# Editing a minibinder against a Shimia FAS1-like dehydratase domain

The target was a FAS1-like dehydratase domain-containing protein from Shimia.

Target sequence: MGIFDRSTKGQITPSIRITLEPGPLAFFTETIGETNPLYRDRDAARAAGHPDVLAPPTYAVVVGTFADQKAKRAGAPDLLDRINGDLRVLLHGTEEYAYHGLMYATDTLEVENEVMHFTDAKGGKLEIAHIATRISHPKRGLLVEASRRLIHRLG

Starting binder: MDFLEDGSYFVVEIDFNDPGKMRRREVELDEEAKELLKSLKREGPEILPRLRIPLDDDRYRLMIFYKKDGKIKVDVFYR

A model of the two together, with the target as the first chain:
């Protein structure tokens, strides 16, 4: 019997709204060394046909992390708590992000996770939770889709 | 340059107790993370800035991002 709560298969977490606040976004953009004006200068972004500065693609991870923290502060289980994940035995995991649209400053986005399924590997010494994370805009639809694998060492 | 003189790497660290606070940090990656970066440099995918996301007082996720096959792939190390 593994550690993950496999009865959660098929569960979709409540949608959490996260607004891309201009201040934190601009700070992230600067901190990662992004210099392209589309990400830094609202006037340049608007001249190129965008409603506001773009969020760098990796900001999707920040959005997801803020959603987890927001849920936790409201007393709800975050994803890891929901599936009974154990940080002490989590191994090197993998994620893959597909982008269907751009994220912009001032967007309010909806974040949800789906527990897709669980698998076993290495003769039952590993168990893997397969998670989909989706970030959507209410009018522009799905923007970011992540496929994530969390791996427990069982023995 | 990603490497420093002693094999250290820059990461971006996010402080979720203060969401507007981030910094570039010089860190020594463990051998597993170093081997991944060496492998990626040989294979040629574009390596993106690394993130370090605190989980609690002492633990964090180290995320190494790279572009491959039209997607962003991430290796996540729990430390």
């Amino acid at each position: 019997m593994g550690i993950f709560d496999r009865s959660t298969k098929g569960q979709i977490t409540p949608s959490i709204r996260i607004t891309l606040e201009p201040g934190p976004l601009a700070f992230f953009t600067e901190t990662i060394g992004e210099t392209n004006p589309l990400y830094r200068d609202r006037d340049a972004a608007r001249a190129a046909g965008h409603p506001d500065v773009l969020a760098p693609p990796t900001y999707a991870v920040v959005v997801g992390t803020f959603a987890d923290q927001k849920a936790k502060r409201a007393g709800a289980p975050d994803l890891l708590d929901r599936i009974n994940g154990d940080l002490r035995v989590l191994l090197h995991g993998t994620e893959e992000y597909a982008y269907h649209g751009l994220m912009y400053a001032t967007d309010t986005l909806e974040v949800e996770n789906e527990v897709m399924h669980f698998t076993d590997a290495k003769g039952g010494k590993l168990e893997i939770a397969h998670i989909a994370t989706r970030i959507s805009h209410p009018k522009r639809g799905l923007l970011v889709e992540a496929s994530r694998r969390l791996i427990h060492r069982l023995g | 340059m990603d490497f420093l003189e002693d094999g250290s790497y820059f990461v971006v660290e996010i402080d979720f107790n203060d969401p507007g606070k981030m910094r570039r940090r010089e860190v020594e990656l463990d051998e597993e993370a170093k081997e991944l970066l060496k492998s990626l440099k040989r294979e040629g995918p574009e390596i993106l800035p690394r993130l370090r996301i605190p989980l609690d007082d002492d633990r964090y996720r180290l995320m190494i991002f790279y572009k491959k096959d039209g997607k962003i792939k991430v290796d996540v190390f729990y430390r």

Nothing was measured in a laboratory: all structures and binding effects were computational predictions.

1. The M22L/R61K/F65Q form of the binder was predicted to grip the target far less tightly than the parent, here the starting design. Binder Leu22 still lay against the target's Phe27 and Phe28, but Lys61 lacked the arginine's hydrogen bond to target Thr65. On the same strand, Gln65 kept target Thr58 and lost Val61. A polar amide probably covered that greasy spot poorly, though the edits were not separated.

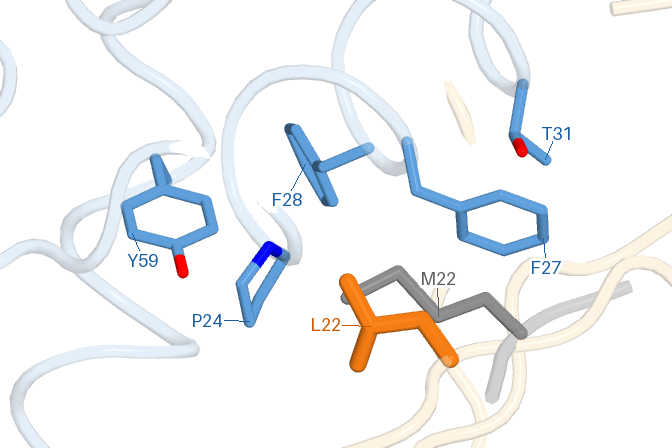
M22L near target Phe27 and Phe28, with the old side chain gray, the new one orange and target residues blue. These views use one predicted model apiece and draw its polar contacts as dashes; the text counts only contacts that most of the models share.

2. Bottom line on R24K/M63R: much poorer predicted binding. In the parent, binder Arg24 had grazed target Thr31, and Met63, on the fifth strand, had rested against target Val61. The variant could not be placed reliably on the target, so there were no new contacts to explain the loss.

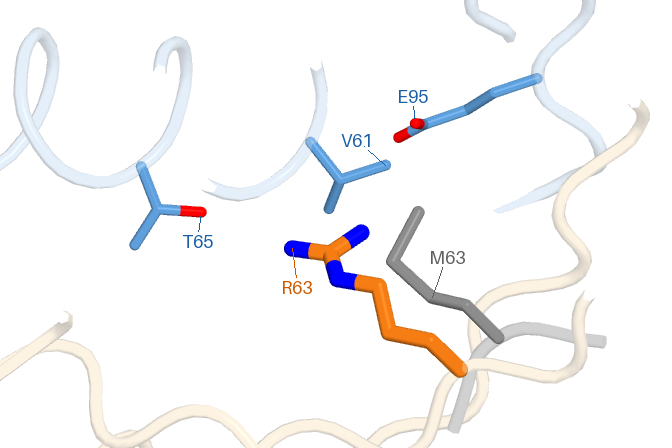
M63R with target Val61, Thr65 and Glu95.

3. With K21N/M63R on the binder, predicted affinity fell far below the parent's. Binder Lys21, on the third strand, had made no lasting target contact, and the binding geometry again became uncertain. The shared M63R edit was the natural suspect, perhaps because it put a charge beside target Val61 in this parent, but it had not been tested alone.

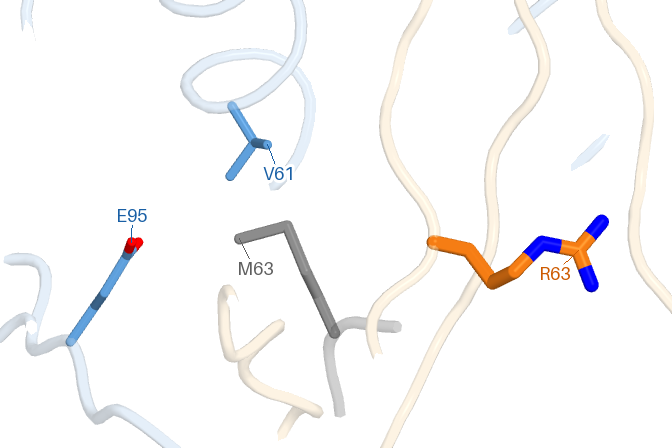
M63R, laid onto the earlier design's pose, with target Val61 and Glu95.

4. The I14E/M22E/K73E form was expected to hold the target far more weakly. Binder Ile14 had brushed target Phe28 and Val62, Met22 had leaned on Phe27 and Phe28, and binder Lys73 had lain along target Glu96. No dependable complex emerged. Plausibly, two carboxylates were costly to bury against hydrophobic residues, while the third faced a like charge.

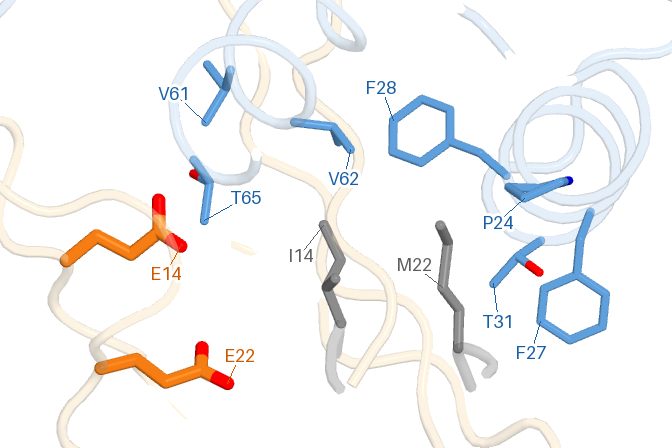
M22E and I14E, laid onto the earlier design's pose, near target Phe27, Phe28 and Val62.

5. Bottom line on V12I/F16K/P49V: improved predicted binding, and this became the parent. On the binder's strands, Ile12 kept target Thr31 and exchanged Ile32 for Phe28, while Val49 kept Ile32 and added Thr58. Loop residue Lys16 gave up the phenylalanine's contacts with target Thr65 and Phe66 and only skimmed Gln69. Binder Ile14 took over Thr65 and Phe66, and Asp15 gained a backbone hydrogen bond to Gln69. Branched hydrophobic side chains seemed to suit these target helices, although some other contacts lapsed and no single edit could be credited.

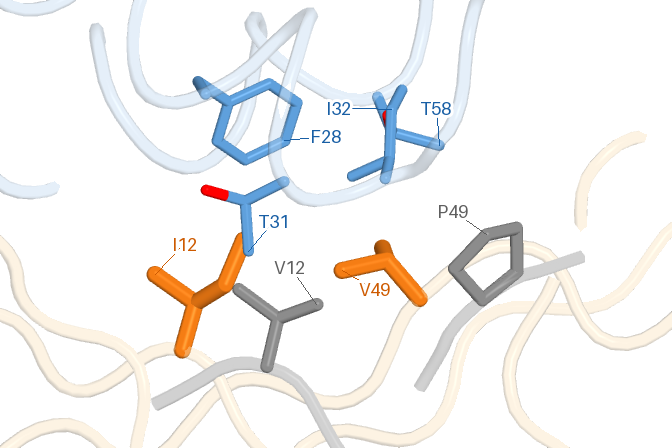
V12I and P49V with target Phe28, Thr31, Ile32 and Thr58.

6. With K16A/V49T/I53F, computed affinity dropped steeply relative to the new parent. Binder Ala16 settled against target Gln69, and Phe53 added Val62 to its contact with Thr65. However, Thr49 lost target Ile32, and binder Ile14 shifted from Val62 and Thr65 toward Phe28. A hydroxyl may have been unwelcome beside Ile32, or the new ring may have displaced Ile14.

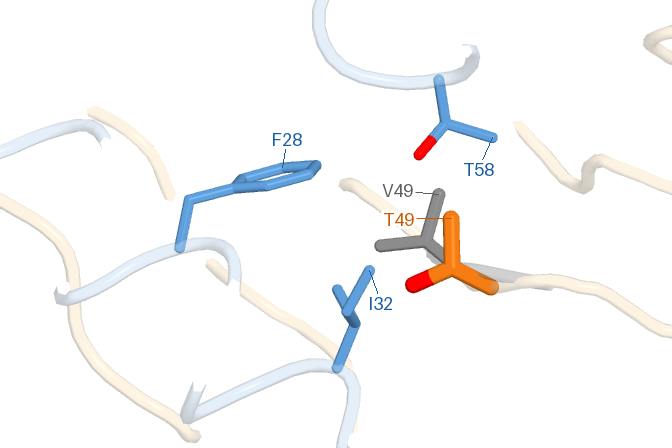
V49T with target Phe28, Ile32 and Thr58.

7. The L48S/L55F form was predicted to grip far less tightly. Both leucines belonged to the binder's fourth strand, with Leu48 against target Thr58 and Leu55 against Leu87. The variant had no trustworthy placement. Serine probably removed useful nonpolar surface, and phenylalanine may have been too bulky.

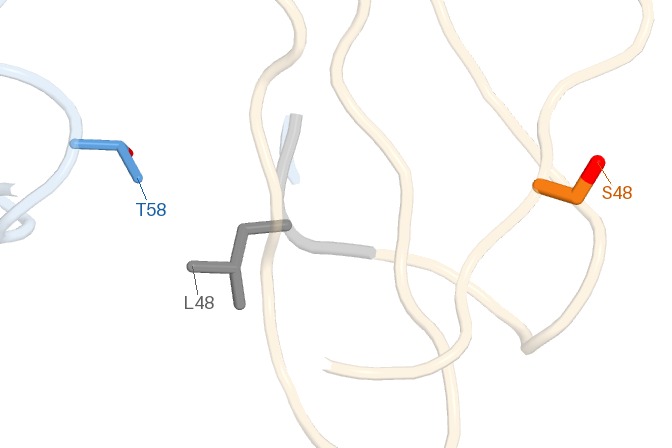
L48S, laid onto the earlier design's pose, with target Thr58.

8. Bottom line on E32R/D75N: poorer predicted binding. Position 32, in the binder's helix, only grazed target His92 with either side chain. Asp75, on the sixth strand, had nestled against His92 and hydrogen-bonded to it, whereas Asn75 merely brushed Gly93 and Thr94. This suggested that the histidine preferred a carboxylate partner, though the charge reversal at 32 could also have mattered.

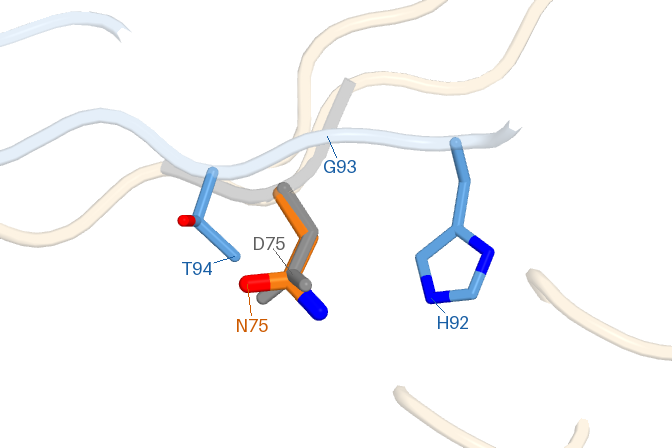
D75N with target His92, Gly93 and Thr94.

9. With L51Y/F77M, modelled affinity decreased sharply. Binder Tyr51 retained target Val61, reached Phe28 and hydrogen-bonded to the backbone of Thr58. Met77 met target His92, as the phenylalanine had. These contacts did not explain the loss, a reminder that a busier interface need not be a better one.

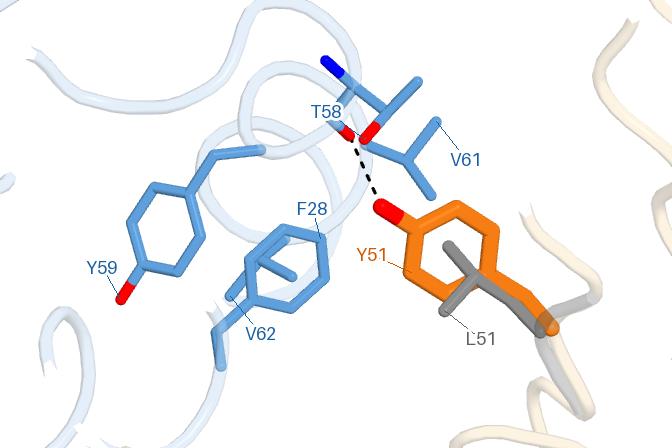
L51Y with target Phe28, Thr58 and Val61.

10. The R24K/V74A form was predicted to grip the target more tightly, and it was carried forward as the parent. Binder Lys24 rested on target Thr31, as the arginine had. Ala74 kept its backbone hydrogen bond to target Glu95 but shed the valine's side-chain contacts with Glu95 and Tyr97. The gain was not evident from the contacts; perhaps a smaller side chain let the binder and target strands pair more comfortably.

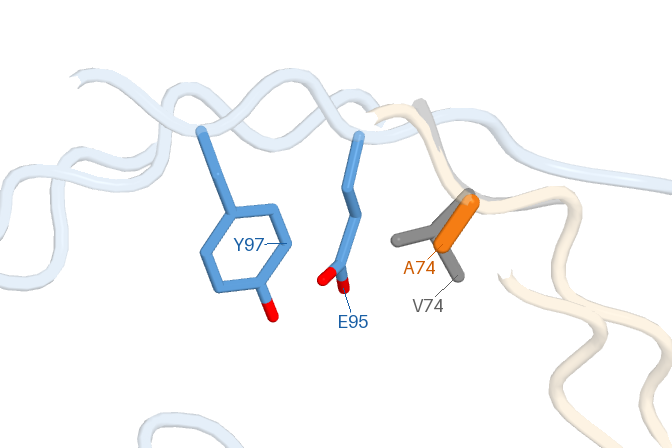
V74A with target Glu95 and Tyr97.

11. Bottom line on F65L/D75E: predicted binding essentially unaffected, so the parent stayed. Binder Leu65 still covered target Thr58 and Val61, though it no longer reached Tyr97. Glu75 lay less snugly against target His92 but preserved the hydrogen bond. Each edit kept its position's chemistry, hydrophobic or acidic, which probably explained the tolerance.

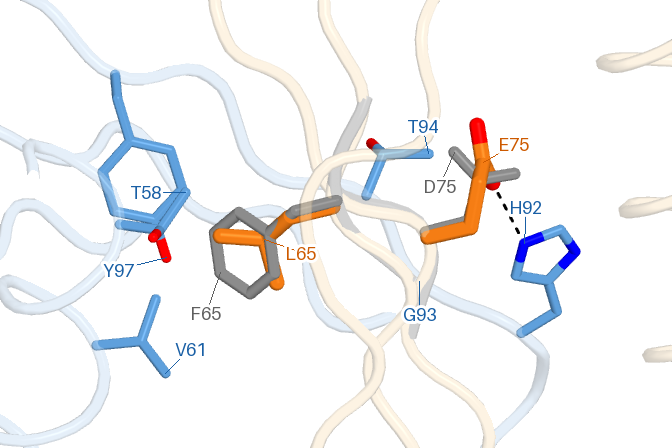
F65L and D75E with target Thr58, Val61, His92 and Tyr97.

12. With E5P/M63R, predicted affinity decreased relative to the parent. Binder position 5 stayed clear of the target, although proline can disturb a strand. Arg63 kept target Val61 and formed a salt bridge with Glu95, but also approached the positively charged Arg148. Meanwhile, binder Asp75 loosened against target His92. Repulsion may have offset the salt bridge, leaving either edit a possible cause of the decline.

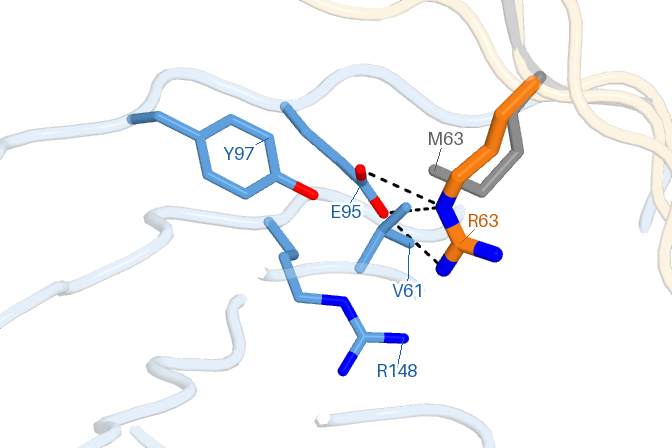
M63R with target Val61, Glu95 and Arg148.

13. The F3E/R23K/D75E form was expected to grip about as tightly as the parent, which was retained. Binder position 3 had no stable target contact before or after, and position 23 just brushed target Phe27 either way. Glu75 both touched and hydrogen-bonded to target His92, again suggesting that either acid could serve.

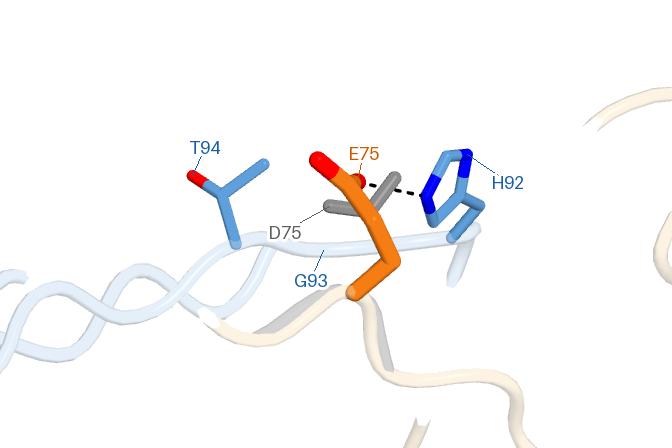
D75E with target His92, Gly93 and Thr94.

14. Bottom line on M63R/F65L: little change in predicted binding, and no new parent. Binder Arg63 again touched target Val61 and bridged to Glu95 near Arg148, while Leu65 kept Thr58 and Val61 and lost Tyr97. Arginine was therefore tolerable in this setting. Perhaps the smaller neighbor gave it room, but the earlier M63R variants also differed in their other edits.

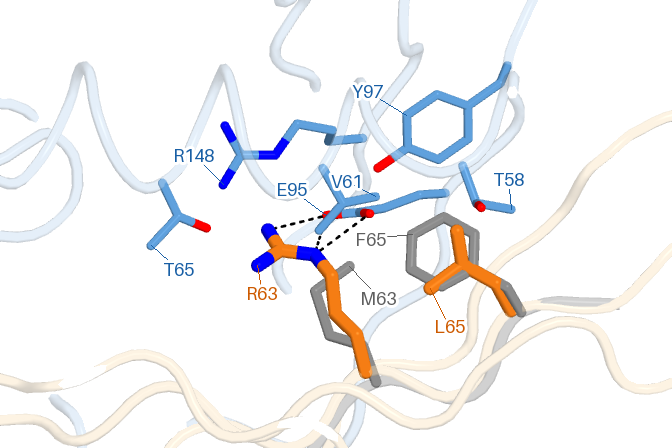
M63R and F65L with target Thr58, Val61, Glu95, Tyr97 and Arg148.

15. With D57E/F65L/D75E, computed affinity roughly matched that of the parent, which remained in place. Binder loop position 57 did not engage the target with either acid. Leu65 again covered target Thr58 and Val61 without Tyr97, and Glu75 held His92. The ring's reach to Tyr97 appeared dispensable.

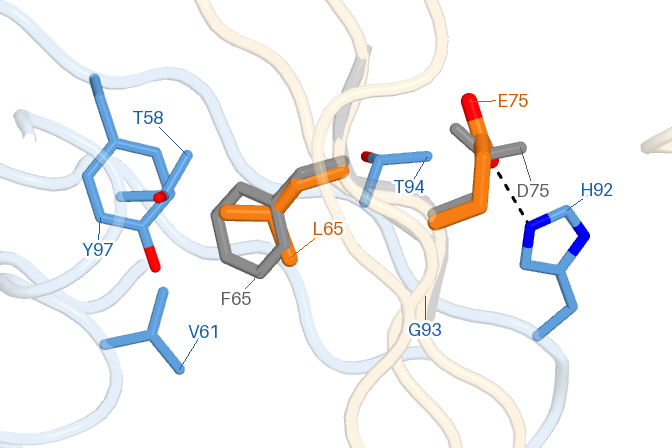
F65L and D75E with target Thr58, Val61, His92 and Tyr97.

16. The D18H/L48R form was predicted to grip less tightly. In a binder loop, His18 lost the aspartate's glancing contact with target Arg73, and Arg48 abandoned the leucine's contact with target Thr58. Binder Pro45 gained target Ile32 and Glu34, apparently without compensating. Together with the serine variant, this hinted that position 48 needed a nonpolar side chain.

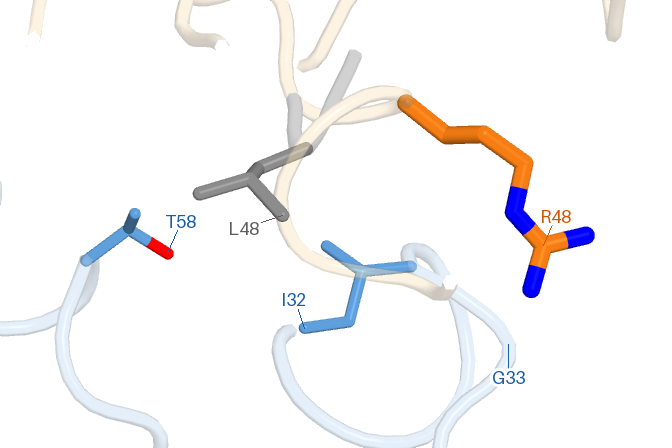
L48R with target Ile32, Gly33 and Thr58.

17. Bottom line on F65Y/V76M/Y78R: much poorer predicted binding. Binder Tyr65 kept the phenylalanine's contacts and added a hydrogen bond to target Tyr97. However, Met76 lost the backbone hydrogen bond to target Gly93 and touched His92 instead, while Arg78 left Leu87 and Leu90 and only skimmed Leu91. Binder Asp75 also released His92. The likeliest explanation was that the end of the binder's sixth strand had peeled away.

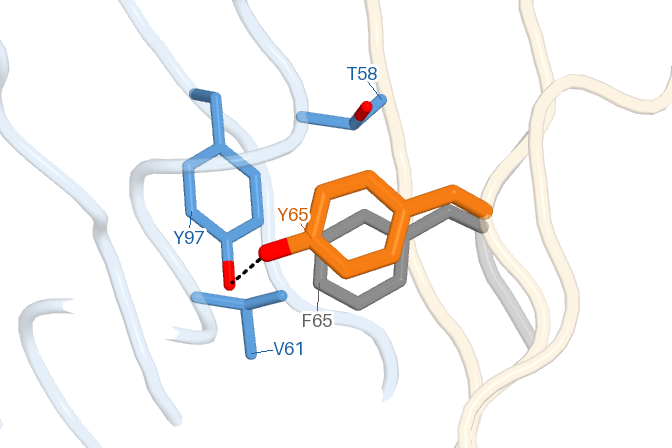
F65Y with target Thr58, Val61 and Tyr97.

The best design overall came from round 10 and carried V12I/F16K/R24K/P49V/V74A. It was predicted to bind far better than the starting design, with a confidently modelled interface.

Final binder: MDFLEDGSYFVIEIDKNDPGKMRKREVELDEEAKELLKSLKREGPEILVRLRIPLDDDRYRLMIFYKKDGKIKADVFYR

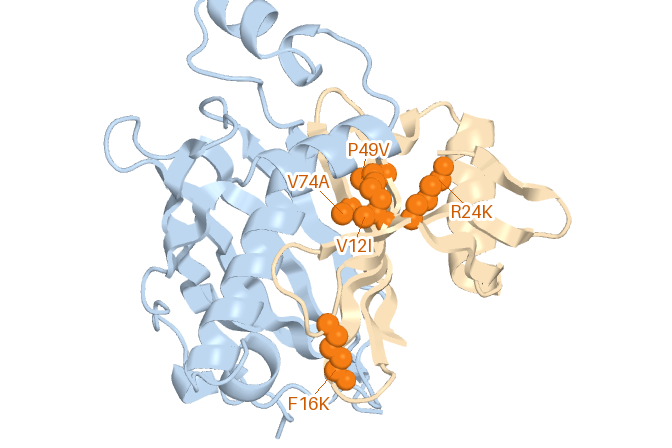
The final complex, with the target pale blue, the binder pale orange and side chains differing from the start as orange spheres.

The predictions favored a binder that paired with the target's exposed strand. Binder Ile72, Ala74 and Val76 made backbone hydrogen bonds to target Tyr97, Glu95 and Gly93, respectively, and a small side chain sufficed at 74. An acid at binder position 75, aspartate or glutamate, suited target His92, while binder Leu55 and Tyr78 covered target Leu87, with Tyr78 also reaching Leu90.

They also favored hydrophobic cover for the target's helices. Binder Ile12, Met22 and Val49 gathered around target Phe28, Ile14 met Val62, Thr65 and Phe66, and Leu48 met Thr58. Binder Leu51, Met63 and Phe65 surrounded target Val61, with leucine an acceptable alternative at 65.

Since edits always came in groups, the warnings remained inferences. The predictions disfavored variants with polar or charged residues at binder positions 14, 22, 48 and 49, glutamine at 65, larger rings at 51, 53 and 55, or changes that loosened the strand end at 75 to 78. Arginine at 63 was tolerated at best, and an added hydrogen bond or salt bridge was no guarantee of tighter predicted binding.